The target is coproporphyrinogen III oxidase from Flavobacterium, and the sequence used here may be a single domain of it. The binding site spans helices and loops, where acidic side chains lie beside aromatic and aliphatic ones.

Target sequence: MKIRFSENELNFLKSTLFKEKINLDLTLIKEEMTNISDDFADEIRDWALEKQQVVGFDENYELTKEGKILENIIDKLCN

The binder is a nanobody (VHH) with this starting sequence: QVQLQESGGGLVQAGGSLRLSCAASGSLSGIKVLGWYRQAPGKEREQVAGILILGRTFYADSVKGRFTISRDNDTVYLQMNSLKPEDTAVYYCAASLSFSGVRSGDWDYWGQGTQVTVSS

In silico complex, binder last:
Amino acid sequence: MKIRFSENELNFLKSTLFKEKINLDLTLIKEEMTNISDDFADEIRDWALEKQQVVGFDENYELTKEGKILENIIDKLCN
Amino acid sequence: QVQLQESGGGLVQAGGSLRLSCAASGSLSGIKVLGWYRQAPGKEREQVAGILILGRTFYADSVKGRFTISRDNDTVYLQMNSLKPEDTAVYYCAASLSFSGVRSGDWDYWGQGTQVTVSS
Repeated sequence: MKIRFSENELNFLKSTLFKEKINLDLTLIKEEMTNISDDFADEIRDWALEKQQVVGFDENYELTKEGKILENIIDKLCN
Repeated sequence: QVQLQESGGGLVQAGGSLRLSCAASGSLSGIKVLGWYRQAPGKEREQVAGILILGRTFYADSVKGRFTISRDNDTVYLQMNSLKPEDTAVYYCAASLSFSGVRSGDWDYWGQGTQVTVSS
């Protein structure tokens, strides 16, 4: 699998995923990623889907800044 | 390429209950939100309830505490309790490929609708 994250998406992952999923090989997460296993991508996507439920929507059911970033990450990992 | 089919509509007396079902067929790949809308004669279609793919729910203020959305695999339910004549409408199941659809109302797939009539 080949994935390209924006600078904002990578910074979000570094500030959140890296602190929450210390059991992953986080050295594999970089702006441009090639030959990523399906299992590795699935684990990040599943984390992002869970995070979306917690931080992705405000009290008016609008997407937050975090929610928009998370949706883009999820979509890139669902290929 | 999702097909949605509602069932469970009908005539019920005020104060009664109905349970709507929505069977989804085809691929649910990429579906992020599922939900229920309704449209009464002469009124605009309005959101009733929705459920994110991992289970977070949301409701219109007019139905909070009376209606419950739930999901079991490819079937979405709407349990409607304490029904009022104002709940009379055609109820539609809908699905969205986008989380932003929760607020926008521009959903990608729609069912044919099932009539709910609440008599006084």

Numbering is sequential along each chain and follows no antibody scheme. All structures and effects on binding are computed by a model, not measured.

At the start, the binder's CDR2 loop meets target Leu49, Glu50, Gln53, Phe57 and Tyr61. CDR3 shares those aromatic rings and reaches target Glu71, while Lys32 in CDR1 forms salt bridges with target Glu71 and Asp75. Each variant is built on the working design, the best one so far.

## Variant 1

What does Phe58Ile/Ser98Asp do to binding?

Prediction: The pair is predicted to weaken binding and is dropped. In the starting binder, Phe58 in CDR2 rests against target Tyr61, and Ser98 in CDR3 hydrogen-bonds to target Glu71. The variant cannot be placed reliably. Losing an aromatic partner or bringing like charges together could each be responsible.

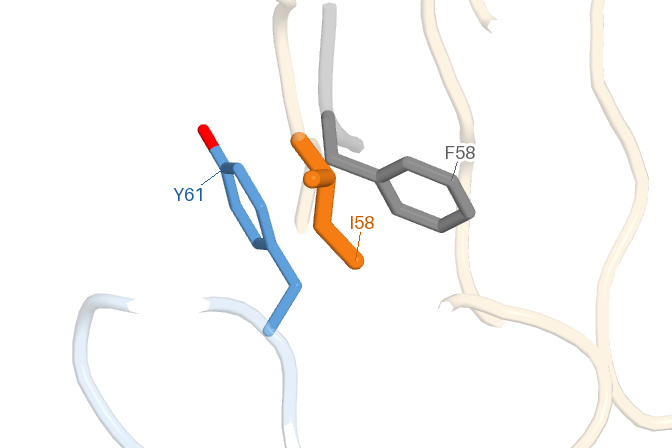
Phe58Ile beside target Tyr61, with the old side chain gray, the new one orange and the target blue. The close-ups each come from a single predicted structure, whose polar contacts are dashed; the discussion ignores those that don't recur across predictions.

## Variant 2

How does Gly30Arg in CDR1 fare?

Prediction: It ranks about level with the working design and is not kept. Neither glycine nor arginine makes a lasting contact with the target here.

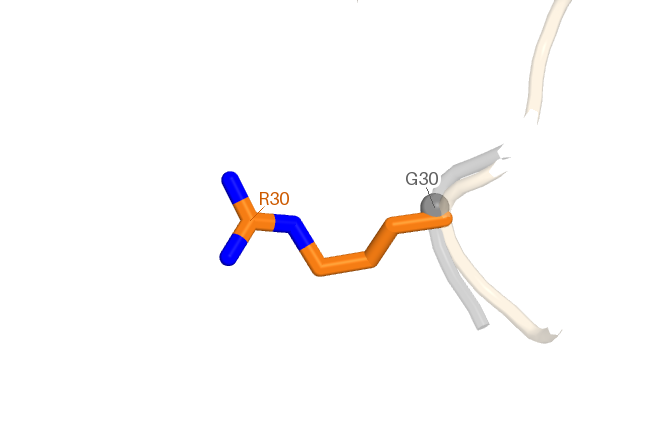
Gly30Arg, with no target residue near enough to draw.

## Variant 3

What follows from Arg56Ser in CDR2?

Prediction: The variant scores below the working design, so Arg56 stays. This arginine hydrogen-bonds with target Gln53, including its backbone, whereas the serine variant has no dependable pose. Serine may be too short to do the same job.

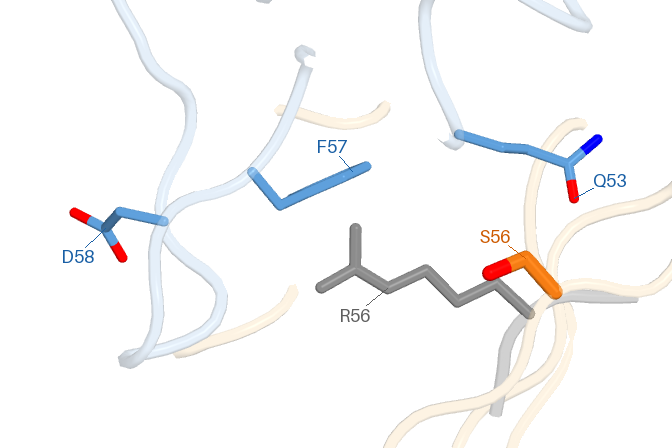
Arg56Ser near target Gln53, Phe57 and Asp58.

## Variant 4

How does CDR3 respond to Ser98Tyr/Phe99Tyr?

Prediction: The change is computed to be unfavorable and is discarded. Beforehand, binder Ser98 hydrogen-bonds to target Glu71, and binder Phe99 nestles among target Gln52, Phe57 and Glu71. The new arrangement is uncertain, but an added hydroxyl at position 99 might be hard to bury.

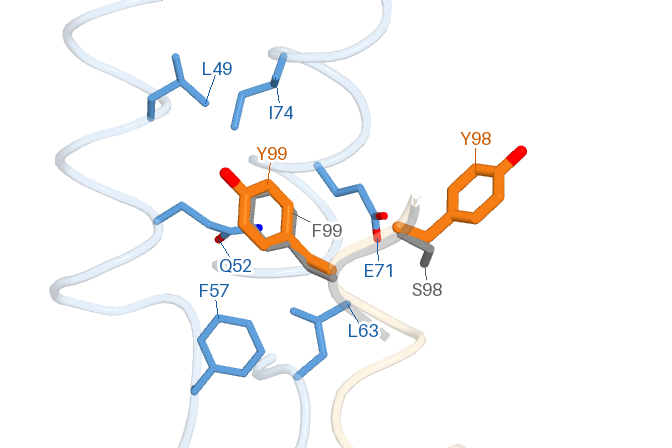
Ser98Tyr/Phe99Tyr among target Leu49, Gln52, Phe57, Leu63, Glu71 and Ile74.

## Variant 5

Where does Leu54Gly/Val102Pro rank?

Prediction: It ranks lower, and the working design stands. Leu54 in CDR2 covers target Leu49, Glu50 and Gln53, and Val102 in CDR3 touches target Phe57. No trustworthy pose emerges for the variant. Glycine removes a side chain and proline constrains the backbone, so either could disturb its loop.

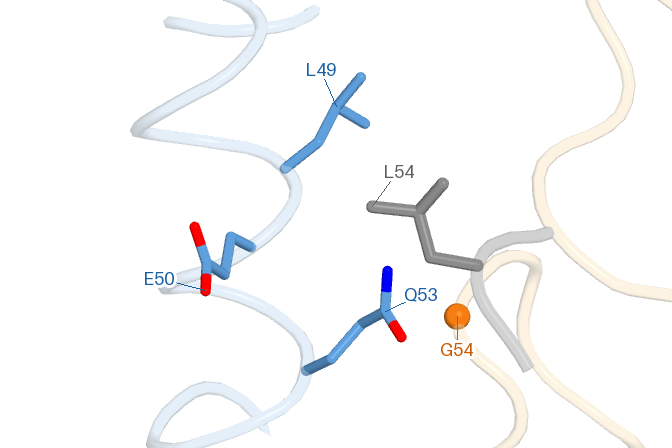
Leu54Gly beside target Leu49, Glu50 and Gln53.

## Variant 6

What happens with Gly30Arg/Gly101Ala?

Prediction: This pair is predicted to strengthen binding and becomes the working design. Binder Arg30 now lies against target Cys78, while position 101 in CDR3 still makes no steady contact. Target Tyr61 exchanges its contact with binder Arg103 for one with Val102, and binder Lys32 loses its salt bridge to target Glu71. Since Gly30Arg alone is neutral, Ala101 probably contributes, perhaps by shaping the loop.

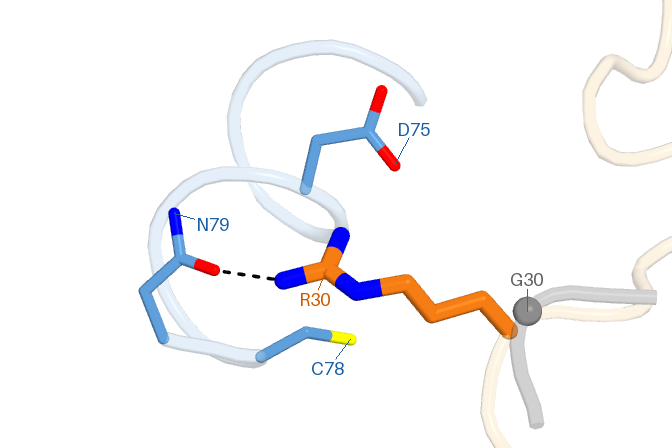
Gly30Arg near target Asp75, Cys78 and Asn79.

## Variant 7

How does Arg56Lys/Trp107Tyr compare?

Prediction: It is superior by the score, and both substitutions carry forward. Binder Lys56 keeps arginine's packing and main-chain hydrogen bond with target Gln53, though the bond to that residue's backbone is absent here. Position 107 in CDR3 has no persistent contact before or after. The contacts do not explain the gain.

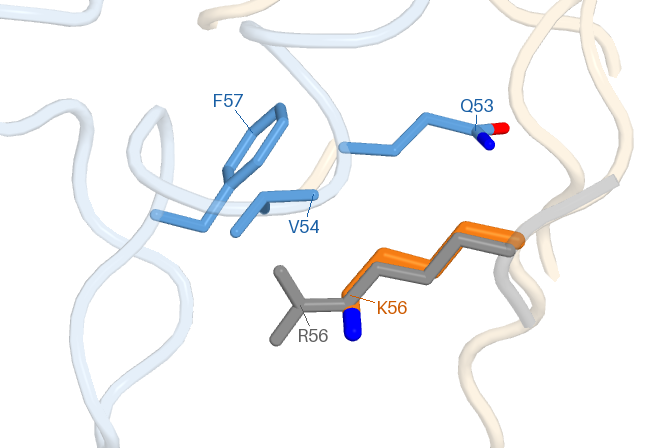
Arg56Lys beside target Gln53, Val54 and Phe57.

## Variant 8

What does Ser98Tyr do alone?

Prediction: The ranking is essentially unchanged, and Ser98 stays. Its hydrogen bond to target Glu71 gives way to a glancing contact, so that bond appears dispensable. This points to Phe99Tyr as the likelier problem in variant 4, although the background differs.

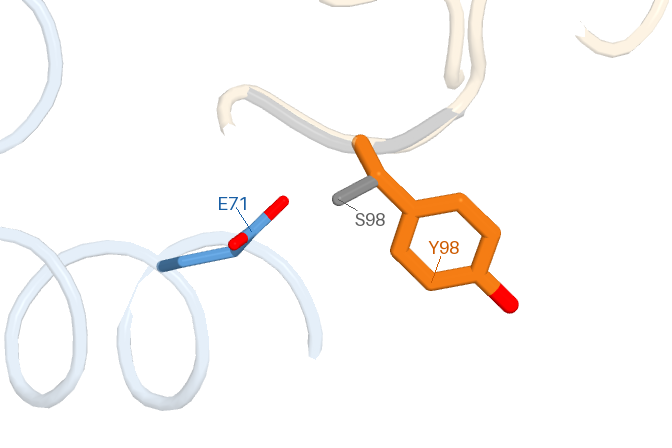
Ser98Tyr next to target Glu71.

## Variant 9

What is the effect of Leu54Val/Leu97Met?

Prediction: The variant is inferior by the score and is set aside. Binder Val54 retains target Leu49 and Gln53 but loses Glu50, while position 97 in CDR3 only grazes target Glu71 either way. Target Gln53 also loses packing from binder Leu52 and a hydrogen bond from Gly55. That loosening of CDR2 may outweigh a new salt bridge from binder Arg30 to target Asp75.

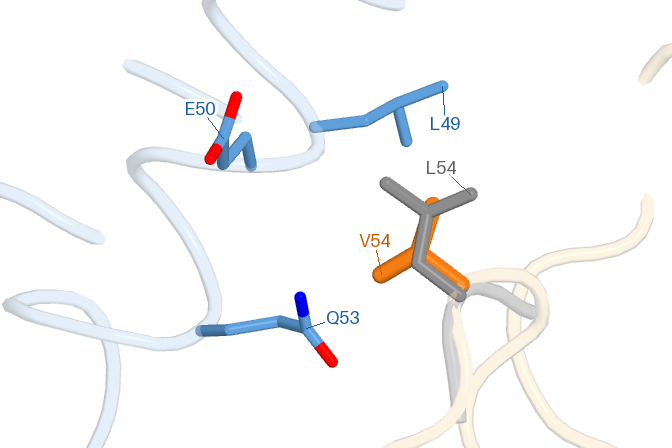
Leu54Val beside target Leu49, Glu50 and Gln53.

## Variant 10

How does Arg30Ser/Phe58Tyr turn out?

Prediction: It scores far below the working design and is rejected. Binder Ser30 gives up arginine's packing and hydrogen bond with target Cys78. Binder Phe58 by now touches target Phe57 as well as Tyr61, but tyrosine keeps only Tyr61. Either loss could matter, despite a hydrogen bond gained from binder Lys56 to the backbone of target Gln53.

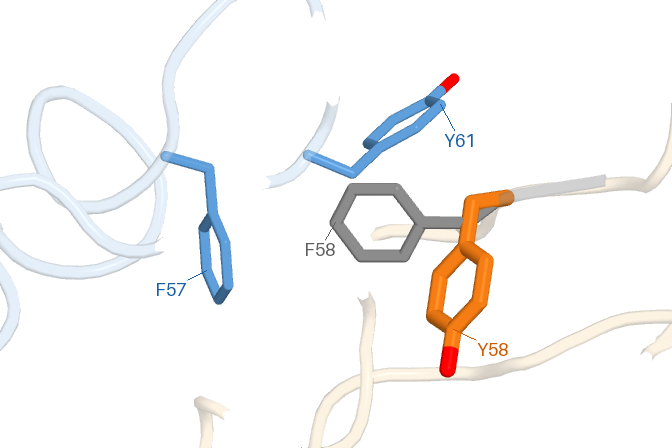
Phe58Tyr with target Phe57 and Tyr61.

## Variant 11

What comes of Leu54Ala in CDR2?

Prediction: The substitution is computed to be favorable and joins the working design. Alanine loses target Glu50 but still meets Leu49 and Gln53. Elsewhere in the binder, Ile53 reaches target Leu49, Lys32 reaches target Ile74 and Arg30 forms a salt bridge with target Asp75, although Phe58 leaves target Phe57. The smaller side chain may let neighboring residues settle closer.

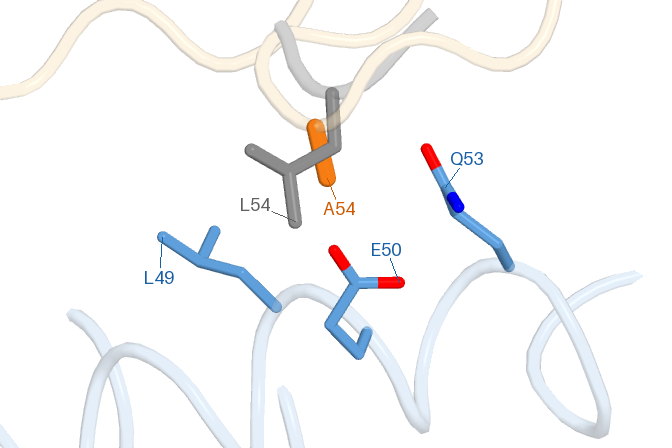
Leu54Ala beside target Leu49, Glu50 and Gln53.

## Variant 12

Where does Ala54Ser/Ser100Arg land?

Prediction: It ranks far lower and is not adopted. Binder Ala54 sits against target Leu49 and Gln53, and Ser100 in CDR3 just brushes target Leu63. The variant's placement is unresolved. A hydroxyl beside Leu49 or a bulky charge beside Leu63 could each suit those nonpolar surfaces poorly.

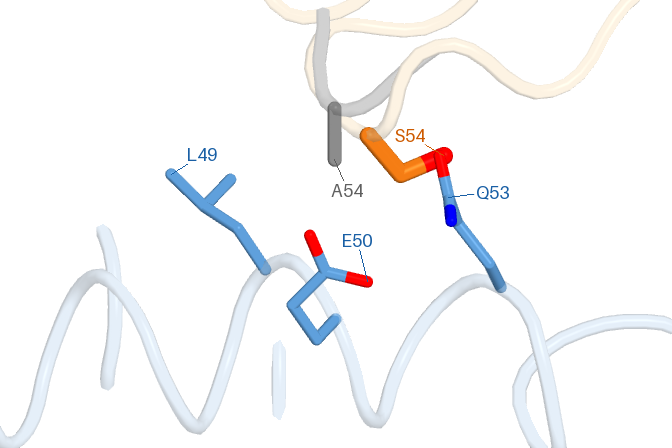
Ala54Ser, overlaid on the earlier design's pose, near target Leu49, Glu50 and Gln53.

## Variant 13

What does Arg30Leu change in CDR1?

Prediction: Leucine is predicted to weaken binding, so Arg30 remains. Contact with target Cys78 survives, but the salt bridge to target Asp75 and the hydrogen bond to its backbone disappear. Arginine's charged end therefore seems useful in this background.

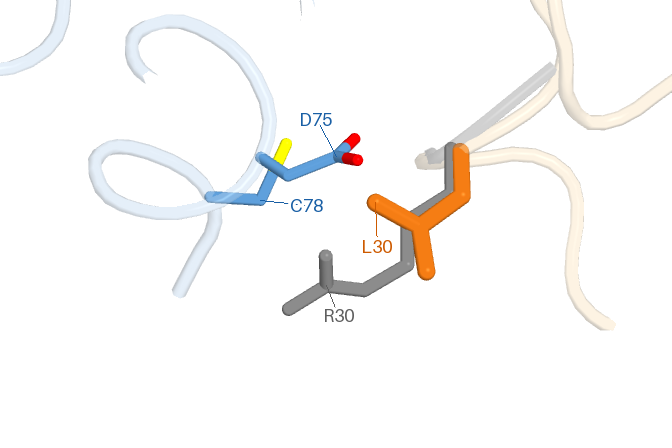
Arg30Leu near target Asp75 and Cys78.

## Variant 14

How does Ser29Asp in CDR1 score?

Prediction: It scores about the same and is not carried forward. Either side chain merely skims target Cys78, consistent with a peripheral position. Binder Phe58 loses contact with target Tyr61 at no evident cost.

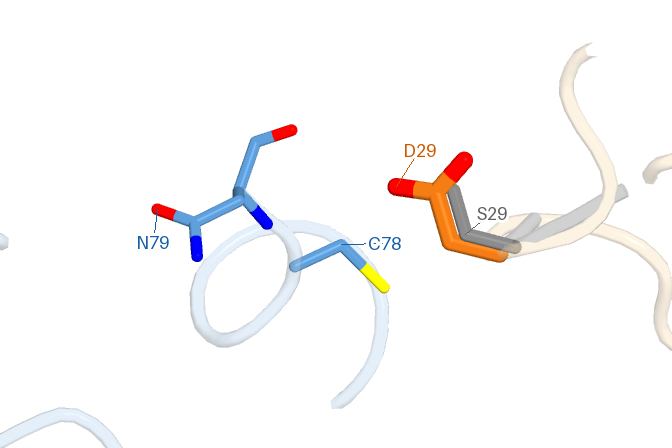
Ser29Asp near target Cys78 and Asn79.

## Variant 15

What happens with Leu52Tyr in CDR2?

Prediction: The substitution is computed to be strongly unfavorable, and Leu52 stays. Leucine fits against target Gln53 and Phe57, while tyrosine yields no convincing pose. Its larger, rigid ring may not fit that space.

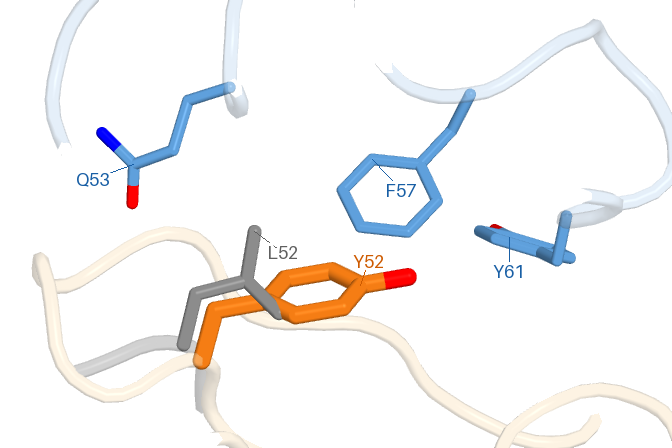
Leu52Tyr among target Gln53, Phe57 and Tyr61.

## Variant 16

How does Phe58Ile/Val102Tyr compare?

Prediction: The pair ranks lower and is dropped. Binder position 58 still touches target Tyr61, and position 102 still touches target Phe57 and Tyr61. The losses lie elsewhere: binder Lys32 leaves target Ile74, binder Phe99 leaves target Leu63, and binder Arg103 loses its salt bridge to target Glu62. The altered shapes may shift the wider interface.

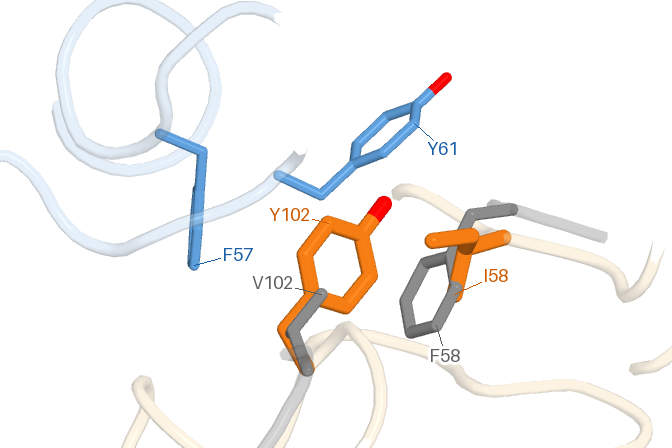
Phe58Ile/Val102Tyr with target Phe57 and Tyr61.

## Variant 17

What follows from Ile53Met/Arg103Tyr?

Prediction: The variant is far inferior by the score, leaving the working design unchanged. Ile53 in CDR2 contacts target Leu49, and Arg103 in CDR3 forms a salt bridge with target Glu62. Tyrosine cannot supply that charge, but without a reliable pose or separate variants, neither substitution can be singled out.

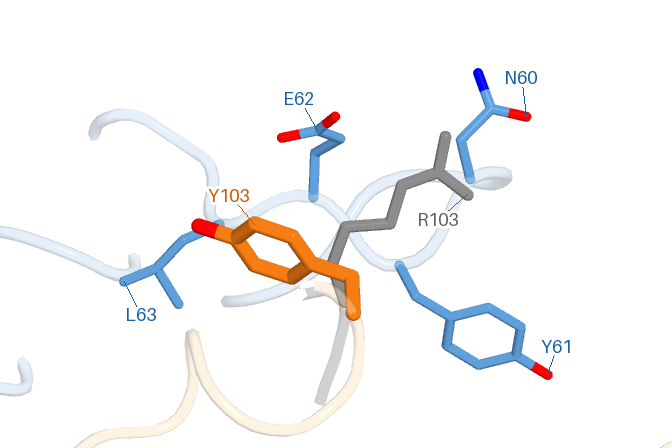
Arg103Tyr, overlaid on the earlier design's pose, near target Asn60, Tyr61, Glu62 and Leu63.

## Variant 18

What does Leu52Glu/Ile53Trp do in CDR2?

Prediction: It is predicted to weaken binding greatly and is discarded. Binder Leu52 and Ile53 together cover target Leu49, Gln53 and Phe57, and the variant finds no well-defined position. A buried charge, an oversized ring or both could explain this.

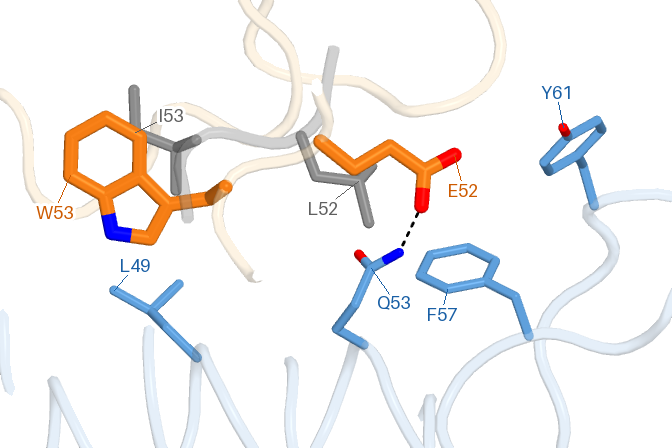
Leu52Glu/Ile53Trp among target Leu49, Gln53, Phe57 and Tyr61.

## What this target wants

The best design is variant 11, carrying Gly30Arg/Leu54Ala/Arg56Lys/Gly101Ala/Trp107Tyr. It ranks far higher than the start, and its interface is predicted with moderate confidence.

Final sequence: QVQLQESGGGLVQAGGSLRLSCAASGSLSRIKVLGWYRQAPGKEREQVAGILIAGKTFYADSVKGRFTISRDNDTVYLQMNSLKPEDTAVYYCAASLSFSAVRSGDYDYWGQGTQVTVSS

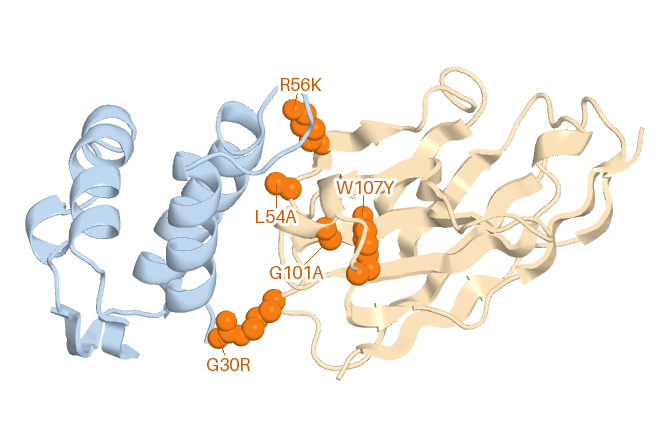
The final complex, with the target pale blue, the binder pale orange and side chains that differ from the start as orange spheres.

The predictions favor compact nonpolar side chains in CDR2, where Leu52, Ile53 and Ala54 cover target Leu49, Gln53 and Phe57. Binder Gly55 and a long, basic residue at 56 add hydrogen bonds to target Gln53. They also favor retaining binder Phe58, Phe99 and Val102 around target Phe57 and Tyr61, although that evidence comes from paired substitutions.

Around this core, the favored design sets positive charges against acids: binder Arg30 and Lys32 at target Asp75, and binder Arg103 at target Glu62. Binder Ala101 may help indirectly, while positions 29 and 98 show some tolerance.

The predictions argue against tyrosine at binder position 52, serine at 56 and leucine at 30. More tentatively, they discourage adding polar groups or bulk to the nonpolar core.